Interviewer: The target is an ANTAR domain-containing protein from Sanguibacter, possibly just one domain of it: MLAEMTALLVQDREITDVVSRLTQECLRVLPVDAAAILVSEQSTGLQLLTATSHTATQLEIYQAMHESGPCVDTIELGTAVTAVGEDEIVGRWPEVGAAVVAAGFRSVHAIPLAWRGDAIGGLNLFGRGQDPWSEEDLSVAHSLADLATVAIARPGLGETSAIHARIREALEVRVRIEQAKGVLAQTEHLDMDAAYDALVERAATRSLGEVADAVLREAQRRD

The starting design is a 64-residue minibinder: MFEELTEEEKELYSMLYEYFYNRGNPEIYEEAIKIILSAKERGLSYKRLRLLAEIIIKLFKKER

Structure prediction before any mutation:
């Protein structure tokens, strides 16, 4: 009874669950069609933490592999990076930009995730239109990037090394979510976006990580 | 120059205080206030500041 109440009072959402819901909020409040978060991991470099679609997932993995693109630039510069229109996007990043345009996007905004002066990642926002953002849109995007940073840093942990361990843990959860998406796509005959939506629906009362683990355990039992 | 909080802004801070500080998350409360103040300094309207506060609560409050 007391232990149950204590667990309820101190239980926090998983980093991956919070940032996935945050990228969905980006789609609701900003004029964008896809959002993603990349994080800097000490041993492996840029890694995808979350994305709102399979297309965005593929683009962010491609950017990380090439070590080139809007997110790479925003992390290095420590300031927002904006490119609007095919010519600007491809001109700035010939390979990654071509992939962005091929996916149907015509605007990119990358906002750094900065914690106490250290860039720990980037929030990437893609739009199919090429209308310029208002100053208010950019300010909202910066605020959402700050929220993502808080979710990852989780105030109260104190040390920079603790943040890196939390990032590694969150990336492990993302891997299991991707695996669970693949299982659902196969067993339910869904495309990858529909498989992700099915996981989110199942997670309405639980975390995405817990639901992903349940899906993977069920698949193992059938073997 | 010192600027006082509007009555509407006091409501936002009270809301964040109730959902976080009073529920054992003073560090999240402090970061949320910093985010709202930074957004205000960037010139966001009260409507957008309230939207941000609601998003913060939705994402970070303890569920169930």
């Amino acid at each position: 009874m007391l232990a149950e109440m204590t667990a309820l009072l101190v239980q926090d959402r998983e980093i991956t669950d919070v940032v996935s819901r945050l990228t969905q909020e980006c789609l609701r409040v900003l004029p964008v069609d896809a959002a993603a978060i990349l994080v800097s991991e000490q041993s492996t470099g840029l890694q995808l933490l979350t994305a709102t679609s399979h297309t965005a997932t593929q683009l962010e993995i491609y950017q990380a592999m090439h070590e080139s693109g809007p997110c790479v630039d925003t992390i290095e510069l420590g300031t927002a990076v904006t490119a609007v229109g095919e010519d600007e996007i491809v001109g700035r990043w010939p390979e990654v930009g071509a992939a962005v345009v091929a996916a149907g996007f015509r605007s990119v905004h990358a906002i750094p995730l900065a914690w106490r002066g250290d860039a720990i990642g980037g929030l990437n926002l893609f739009g199919r239109g090429q209308d310029p953002w208002s100053e208010e849109d950019l300010s909202v995007a910066h605020s959402l990037a700050d929220l993502a940073t808080v979710a990852i840093a989780r105030p109260g942990l104190g040390e920079t090394s603790a943040i890196h361990a939390r990032i590694r843990e969150a990336l492990e959860v993302r891997v299991r979510i991707e695996q669970a998406k693949g299982v659902l796509a196969q067993t339910e005959h869904l495309d990858m976006d529909a498989a992700y939506d099915a996981l989110v629906e199942r997670a309405a009362t639980r975390s995405l990580g817990e639901v992903a683990d349940a899906v993977l355990r069920e698949a193992q039992r059938r073997d | 120059m010192f600027e006082e909080l509007t009555e509407e802004e006091k409501e936002l801070y009270s809301m964040l205080y109730e959902y976080f500080y009073n529920r054992g998350n003073p560090e999240i409360y402090e970061e949320a206030i910093k985010i709202i103040l930074s957004a205000k300094e960037r010139g966001l309207s009260y409507k957008r500041l309230r939207l941000l506060a609601e998003i913060i609560i939705k994402l970070f409050k303890k569920e169930r």

How does it sit?

Designer: All structures and binding outcomes here are computed predictions, not measurements. The binder uses its second and third helices and the loop between them. Its Ile35, Leu52 and Ile56 lie along a target helix, around Ser143 and Leu147, while its Leu59 and Phe60 reach target Leu22 and Val18. Binder Arg42, Arg48 and Lys58 form salt bridges with target Asp146, Glu136 and Glu25. This design is our first reference, the best so far, on which each mutant is built.

Interviewer: Is L44R/I55V/E63H worth making?

Designer: Probably not; binding is predicted to fall sharply. In the reference, binder loop residue Leu44 rests on target Glu136, Ser139 and Val140, Ile55 meets target Glu25 and Leu144, and Glu63 has no steady partner. The mutant has no reliable placement. Arginine may suit the nonpolar Val140 poorly, and valine shortens a packing side chain, but their effects can't be separated.

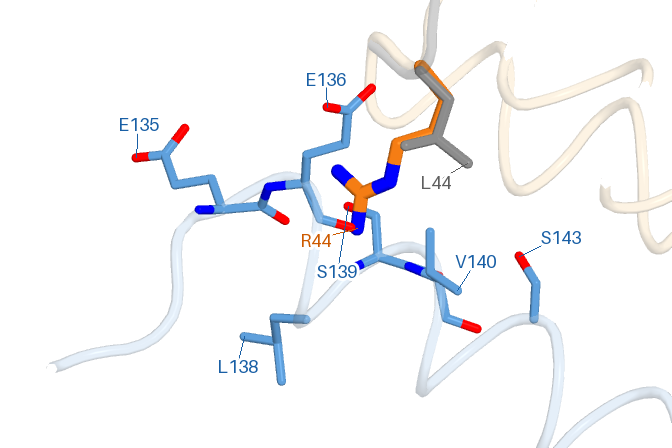
L44R overlaid on the reference pose near target Glu136, Ser139 and Val140, with the old side chain gray, the new one orange and target residues blue. Throughout, dashed lines are the polar contacts of just the one model drawn; only those that persist from model to model count as bonds in the text.

Interviewer: E27D/I56Y/K58A: keep or toss?

Designer: Toss; predicted binding is far worse, with no dependable pose. Alanine cannot make binder Lys58's salt bridge to target Glu25, and tyrosine may be too bulky where Ile56 meets target Leu147. Aspartate also shortens Glu27, which lies against target Pro155 and Gly156. Any of these could contribute.

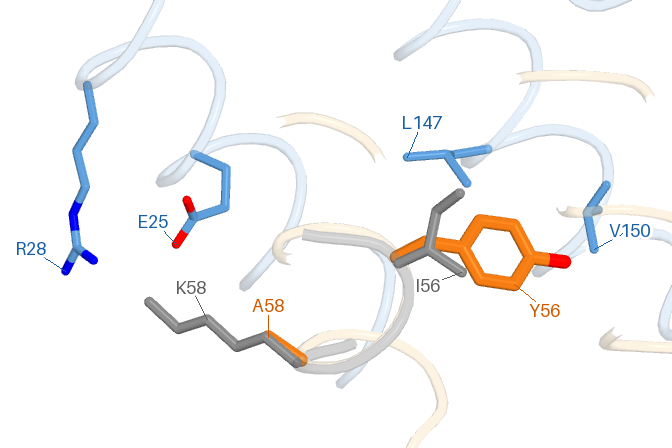
K58A and I56Y overlaid on the reference pose, with target Glu25, Arg28, Leu147 and Val150.

Interviewer: Does R23K make the association less stable?

Designer: No, predicted stability is about the same. In the binder's first helix, neither arginine nor lysine holds a steady target contact, and the charge is preserved. The reference stays.

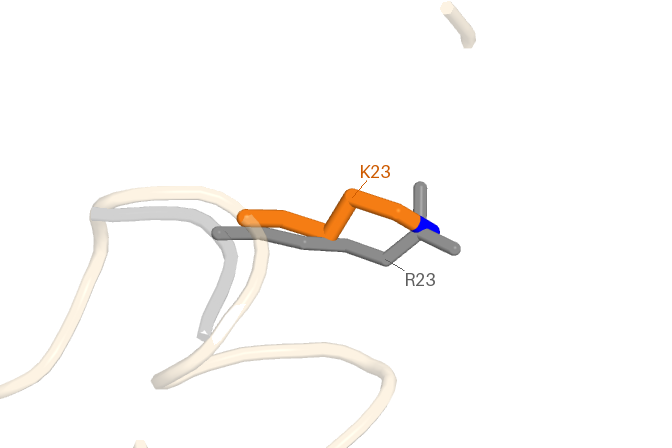
R23K, with no target residue close enough to be drawn.

Interviewer: Does I35K/L44Y weaken or strengthen the grip?

Designer: It is expected to weaken it greatly, and the binder finds no convincing position. Its Ile35 normally covers target Ser143, Asp146 and Leu147. Lysine there could partly bury a charge, despite the nearby aspartate, while tyrosine at 44 may crowd target Val140.

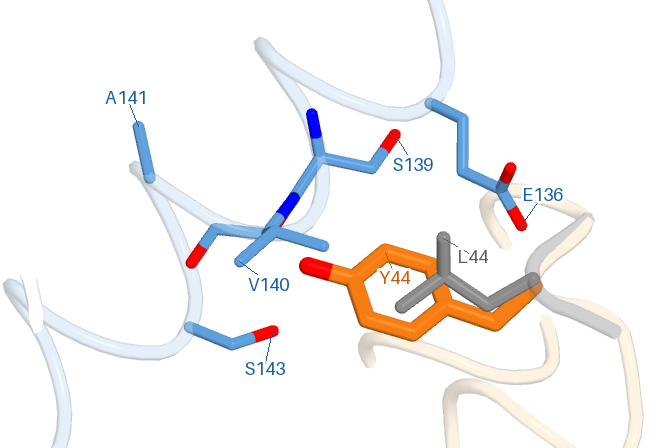
L44Y overlaid on the reference pose, with target Glu136, Ser139, Val140 and Ser143.

Interviewer: Would L52Y/E63K be worthwhile?

Designer: Probably not; a large loss of binding is predicted. Binder Leu52, in the third helix, sits against target Ser143, where an aromatic ring may not fit. Since Glu63 has no steady contact, I suspect the tyrosine more than the charge reversal, but there is no trustworthy pose to check.

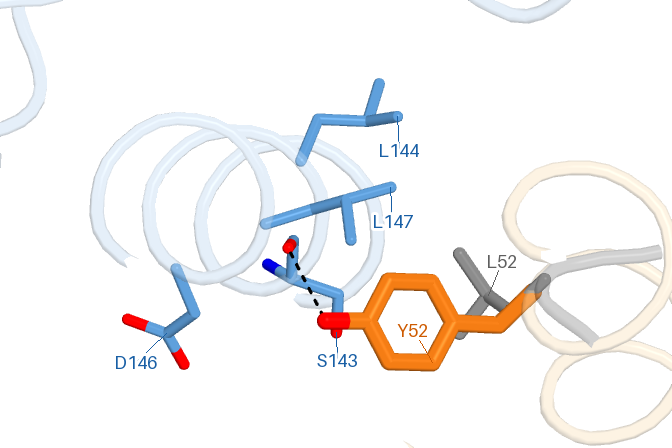
L52Y with target Ser143, Leu144, Asp146 and Leu147.

Interviewer: Keep or toss L59I?

Designer: Either, as predicted binding is essentially unaffected, so the reference retains leucine. Isoleucine preserves the contacts with target Arg21 and Leu22 and adds Val18 and Leu147, but binder Phe60 loses target Val150. The packing seems redistributed more than improved.

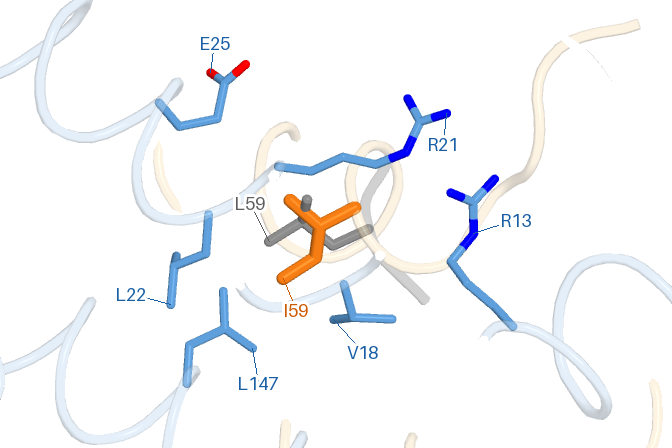
L59I with target Val18, Arg21, Leu22 and Leu147.

Interviewer: Does I28M destabilize the complex?

Designer: No, the modelled association becomes more stable. This second-helix position trades target Pro155 for Val150, while binder Glu31 loses its contact with target Trp115. The longer, flexible methionine plausibly settles better onto the hydrophobic helix surface. This mutant becomes the reference.

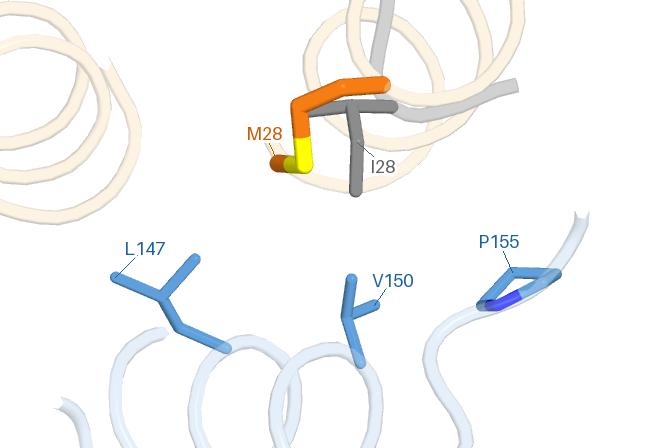
I28M with target Leu147, Val150 and Pro155.

Interviewer: Is the grip weaker or stronger with L44I?

Designer: Neither; the predicted grip hardly changes. Isoleucine holds target Ser139 and Val140 but lets go of Glu136. Binder Arg48 exchanges its salt bridge to Glu136 for a hydrogen bond to the backbone of target Val29, and binder Lys58 packs less against target Glu25. These shifts may cancel out. The reference stays.

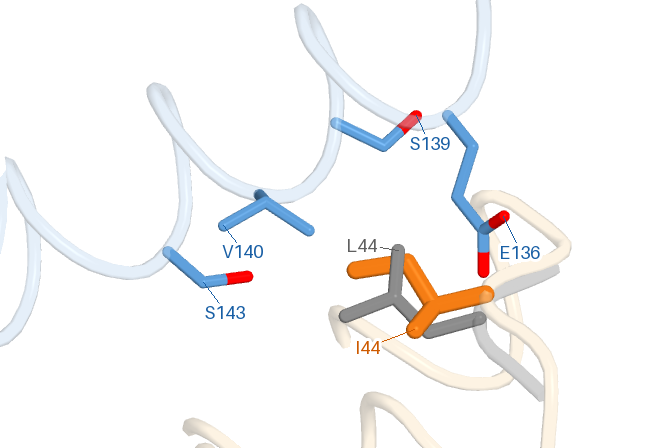
L44I with target Glu136, Ser139, Val140 and Ser143.

Interviewer: How about L44F/K62A, worth it?

Designer: Probably not; computed binding drops steeply and the pose becomes uncertain. Binder Lys62 only grazes target Leu9 and Asp12 in the reference, so phenylalanine is the likelier cause. Arginine, tyrosine and phenylalanine at 44 all accompany large losses, which suggests limited room, though each comes with other swaps.

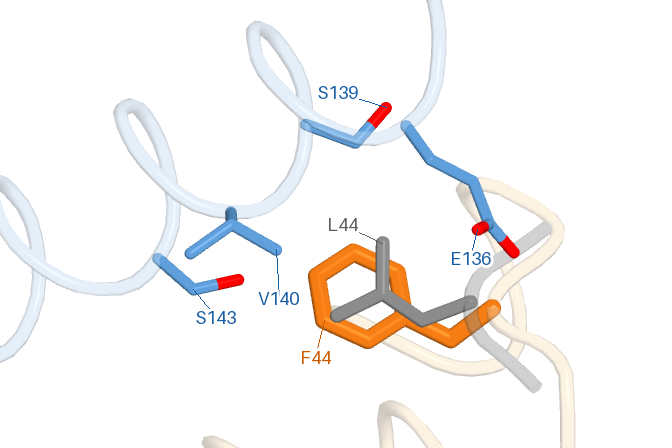
L44F with target Glu136, Ser139, Val140 and Ser143.

Interviewer: L44I/K62R/E63P: keep or toss?

Designer: Keep; predicted binding improves, making this the reference. In the binder's tail, Arg62 packs against target Gln11 and forms a salt bridge with Asp12, which lysine only brushed. Pro63 lightly touches Gln11 and may stiffen the tail. Ile44 and binder Arg48 shift as before, and binder Arg42 gains a backbone hydrogen bond to target Ser139. Binder Glu27 and Ile55 lose target Gly156 and Leu144, respectively. L44I alone is neutral, so the gain probably involves the tail swaps.

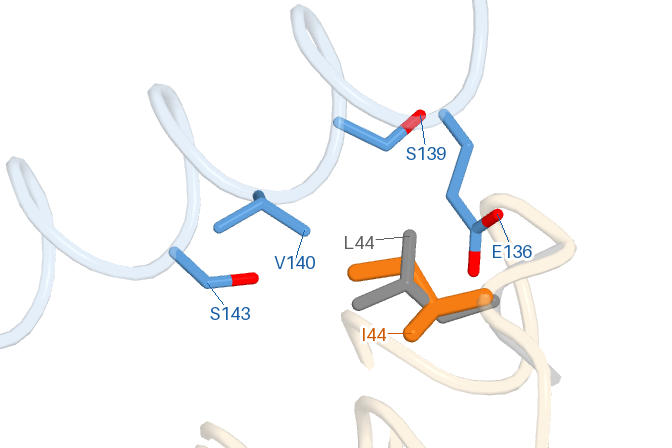
L44I with target Glu136, Ser139, Val140 and Ser143.

Interviewer: Does A39L/R42Y make the association less stable?

Designer: Yes, far less stable in the prediction, with no settled pose. Binder Arg42, in the second helix, lies against target His142, hydrogen-bonds to Ser143 and pairs with Asp146. Tyrosine cannot supply that charge. Binder Ala39 just reaches Ser143, so leucine might also push the helices apart.

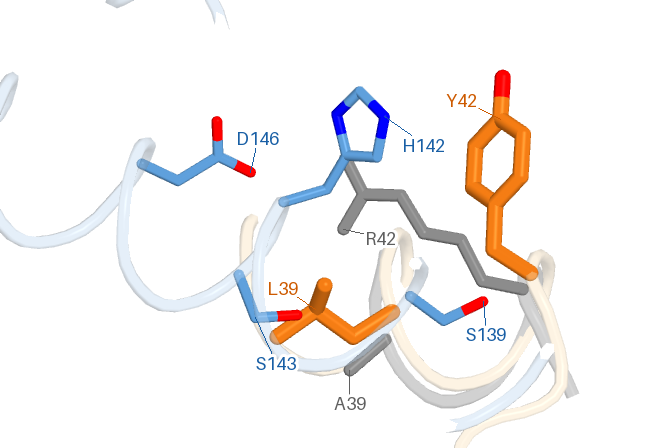
R42Y and A39L overlaid on the reference pose, with target Ser139, His142, Ser143 and Asp146.

Interviewer: Does R42N/L52Y/L59I loosen or tighten the hold?

Designer: It is predicted to loosen it drastically, leaving no credible placement. Asparagine is too short and neutral to replace Arg42's salt bridge, and tyrosine again displaces Leu52, which now packs against target Ser143 and Leu144. L59I is neutral in an earlier reference, so the other swaps are the stronger suspects.

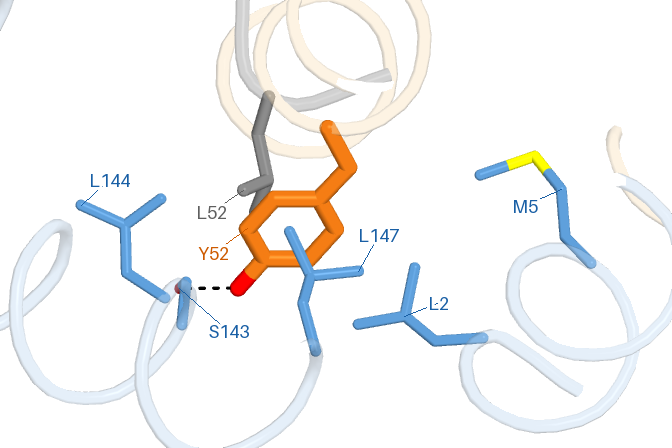
L52Y with target Ser143, Leu144 and Leu147.

Interviewer: Is A39G/L51I worth a try?

Designer: Probably, yes. A gain in binding is predicted, and this becomes the reference. Gly39, like alanine, only skims target Ser143. Leu51 packed against target Val29, whereas Ile51 just brushes it and Arg28. Binder Arg48 recovers its salt bridge to target Glu136, while binder Arg42 loses its hydrogen bond to Ser143. A subtle reseating is possible, but the contacts don't clearly explain the gain.

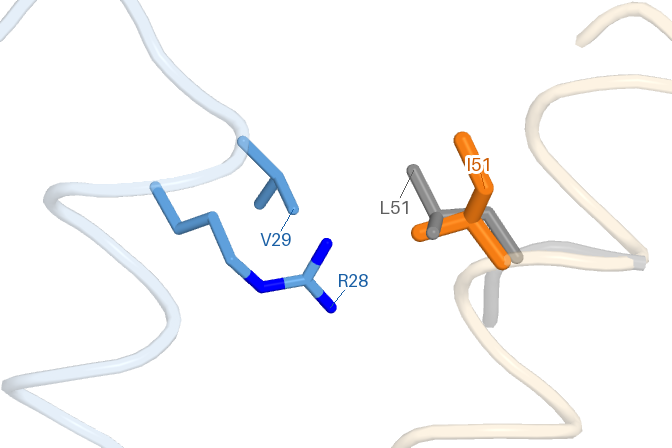
L51I with target Arg28 and Val29.

Interviewer: I56V: keep or toss?

Designer: Either; no real change in binding is expected. Valine still packs against target Leu147, so isoleucine's extra carbon appears dispensable. The reference keeps Ile56.

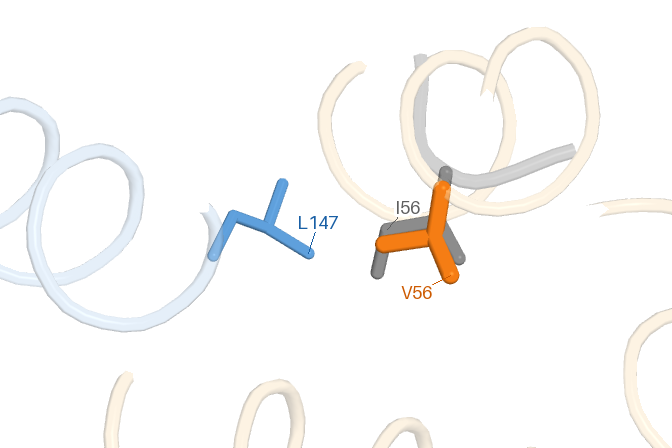
I56V with target Leu147.

Interviewer: Is the complex less stable with M28L/R42K?

Designer: Yes, predicted stability falls, though a pose survives. Leu28 makes only glancing contact with target Val150, where methionine packed. Lys42 keeps the backbone hydrogen bond to target Ser139 but loses the packing on Ser139 and His142 and the salt bridge to Asp146. Binder Ile35 gains target Ser143, apparently too little to compensate. Both swaps may matter, and positive charge alone doesn't seem to reproduce arginine's contacts.

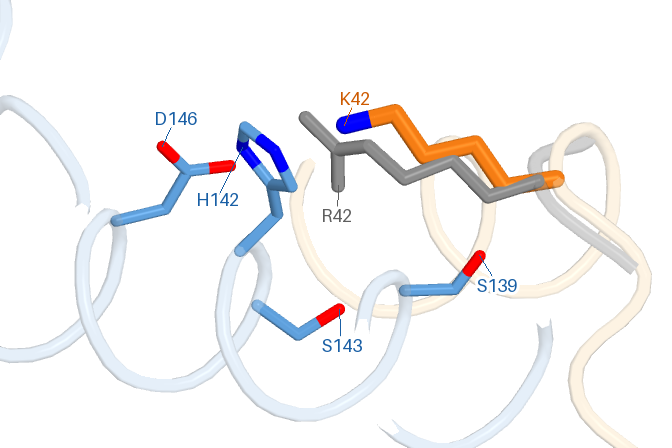
R42K with target Ser139, His142, Ser143 and Asp146.

Interviewer: Which design comes out best overall?

Designer: The one carrying I28M/A39G/L44I/L51I/K62R/E63P, which is predicted to bind far better than the start, with a confidently modelled interface: MFEELTEEEKELYSMLYEYFYNRGNPEMYEEAIKIILSGKERGISYKRLRILAEIIIKLFKRPR

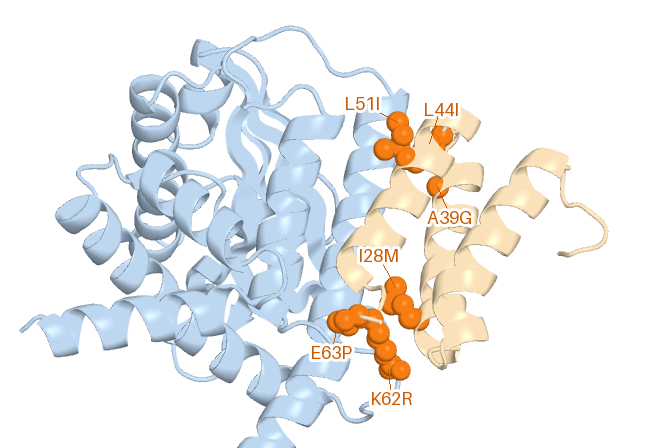
The final complex, with the target pale blue, the binder pale orange and side chains that differ from the start as orange spheres.

Interviewer: So what does this target want from a binder?

Designer: The predictions favor mostly aliphatic packing bordered by positive charges. Binder Ile35, Leu52, Ile56 and Phe60 cover the target surface around Leu144 and Leu147, and Leu59 meets target Leu22. Methionine is favored at binder position 28, against target Val150. Leucine or isoleucine suits 44 and 59, isoleucine or valine suits 56, and 39 seems best kept small.

Around that core, the favored design pairs its Arg42 with target Asp146, Arg48 with Glu136 and Asp137, Lys58 with Glu25, and Arg62 with Asp12. The predictions argue against replacing Arg42, putting aromatics at 44, 52 or 56, or adding charge at 35 or 44, though those warnings all rest on mutants with several swaps.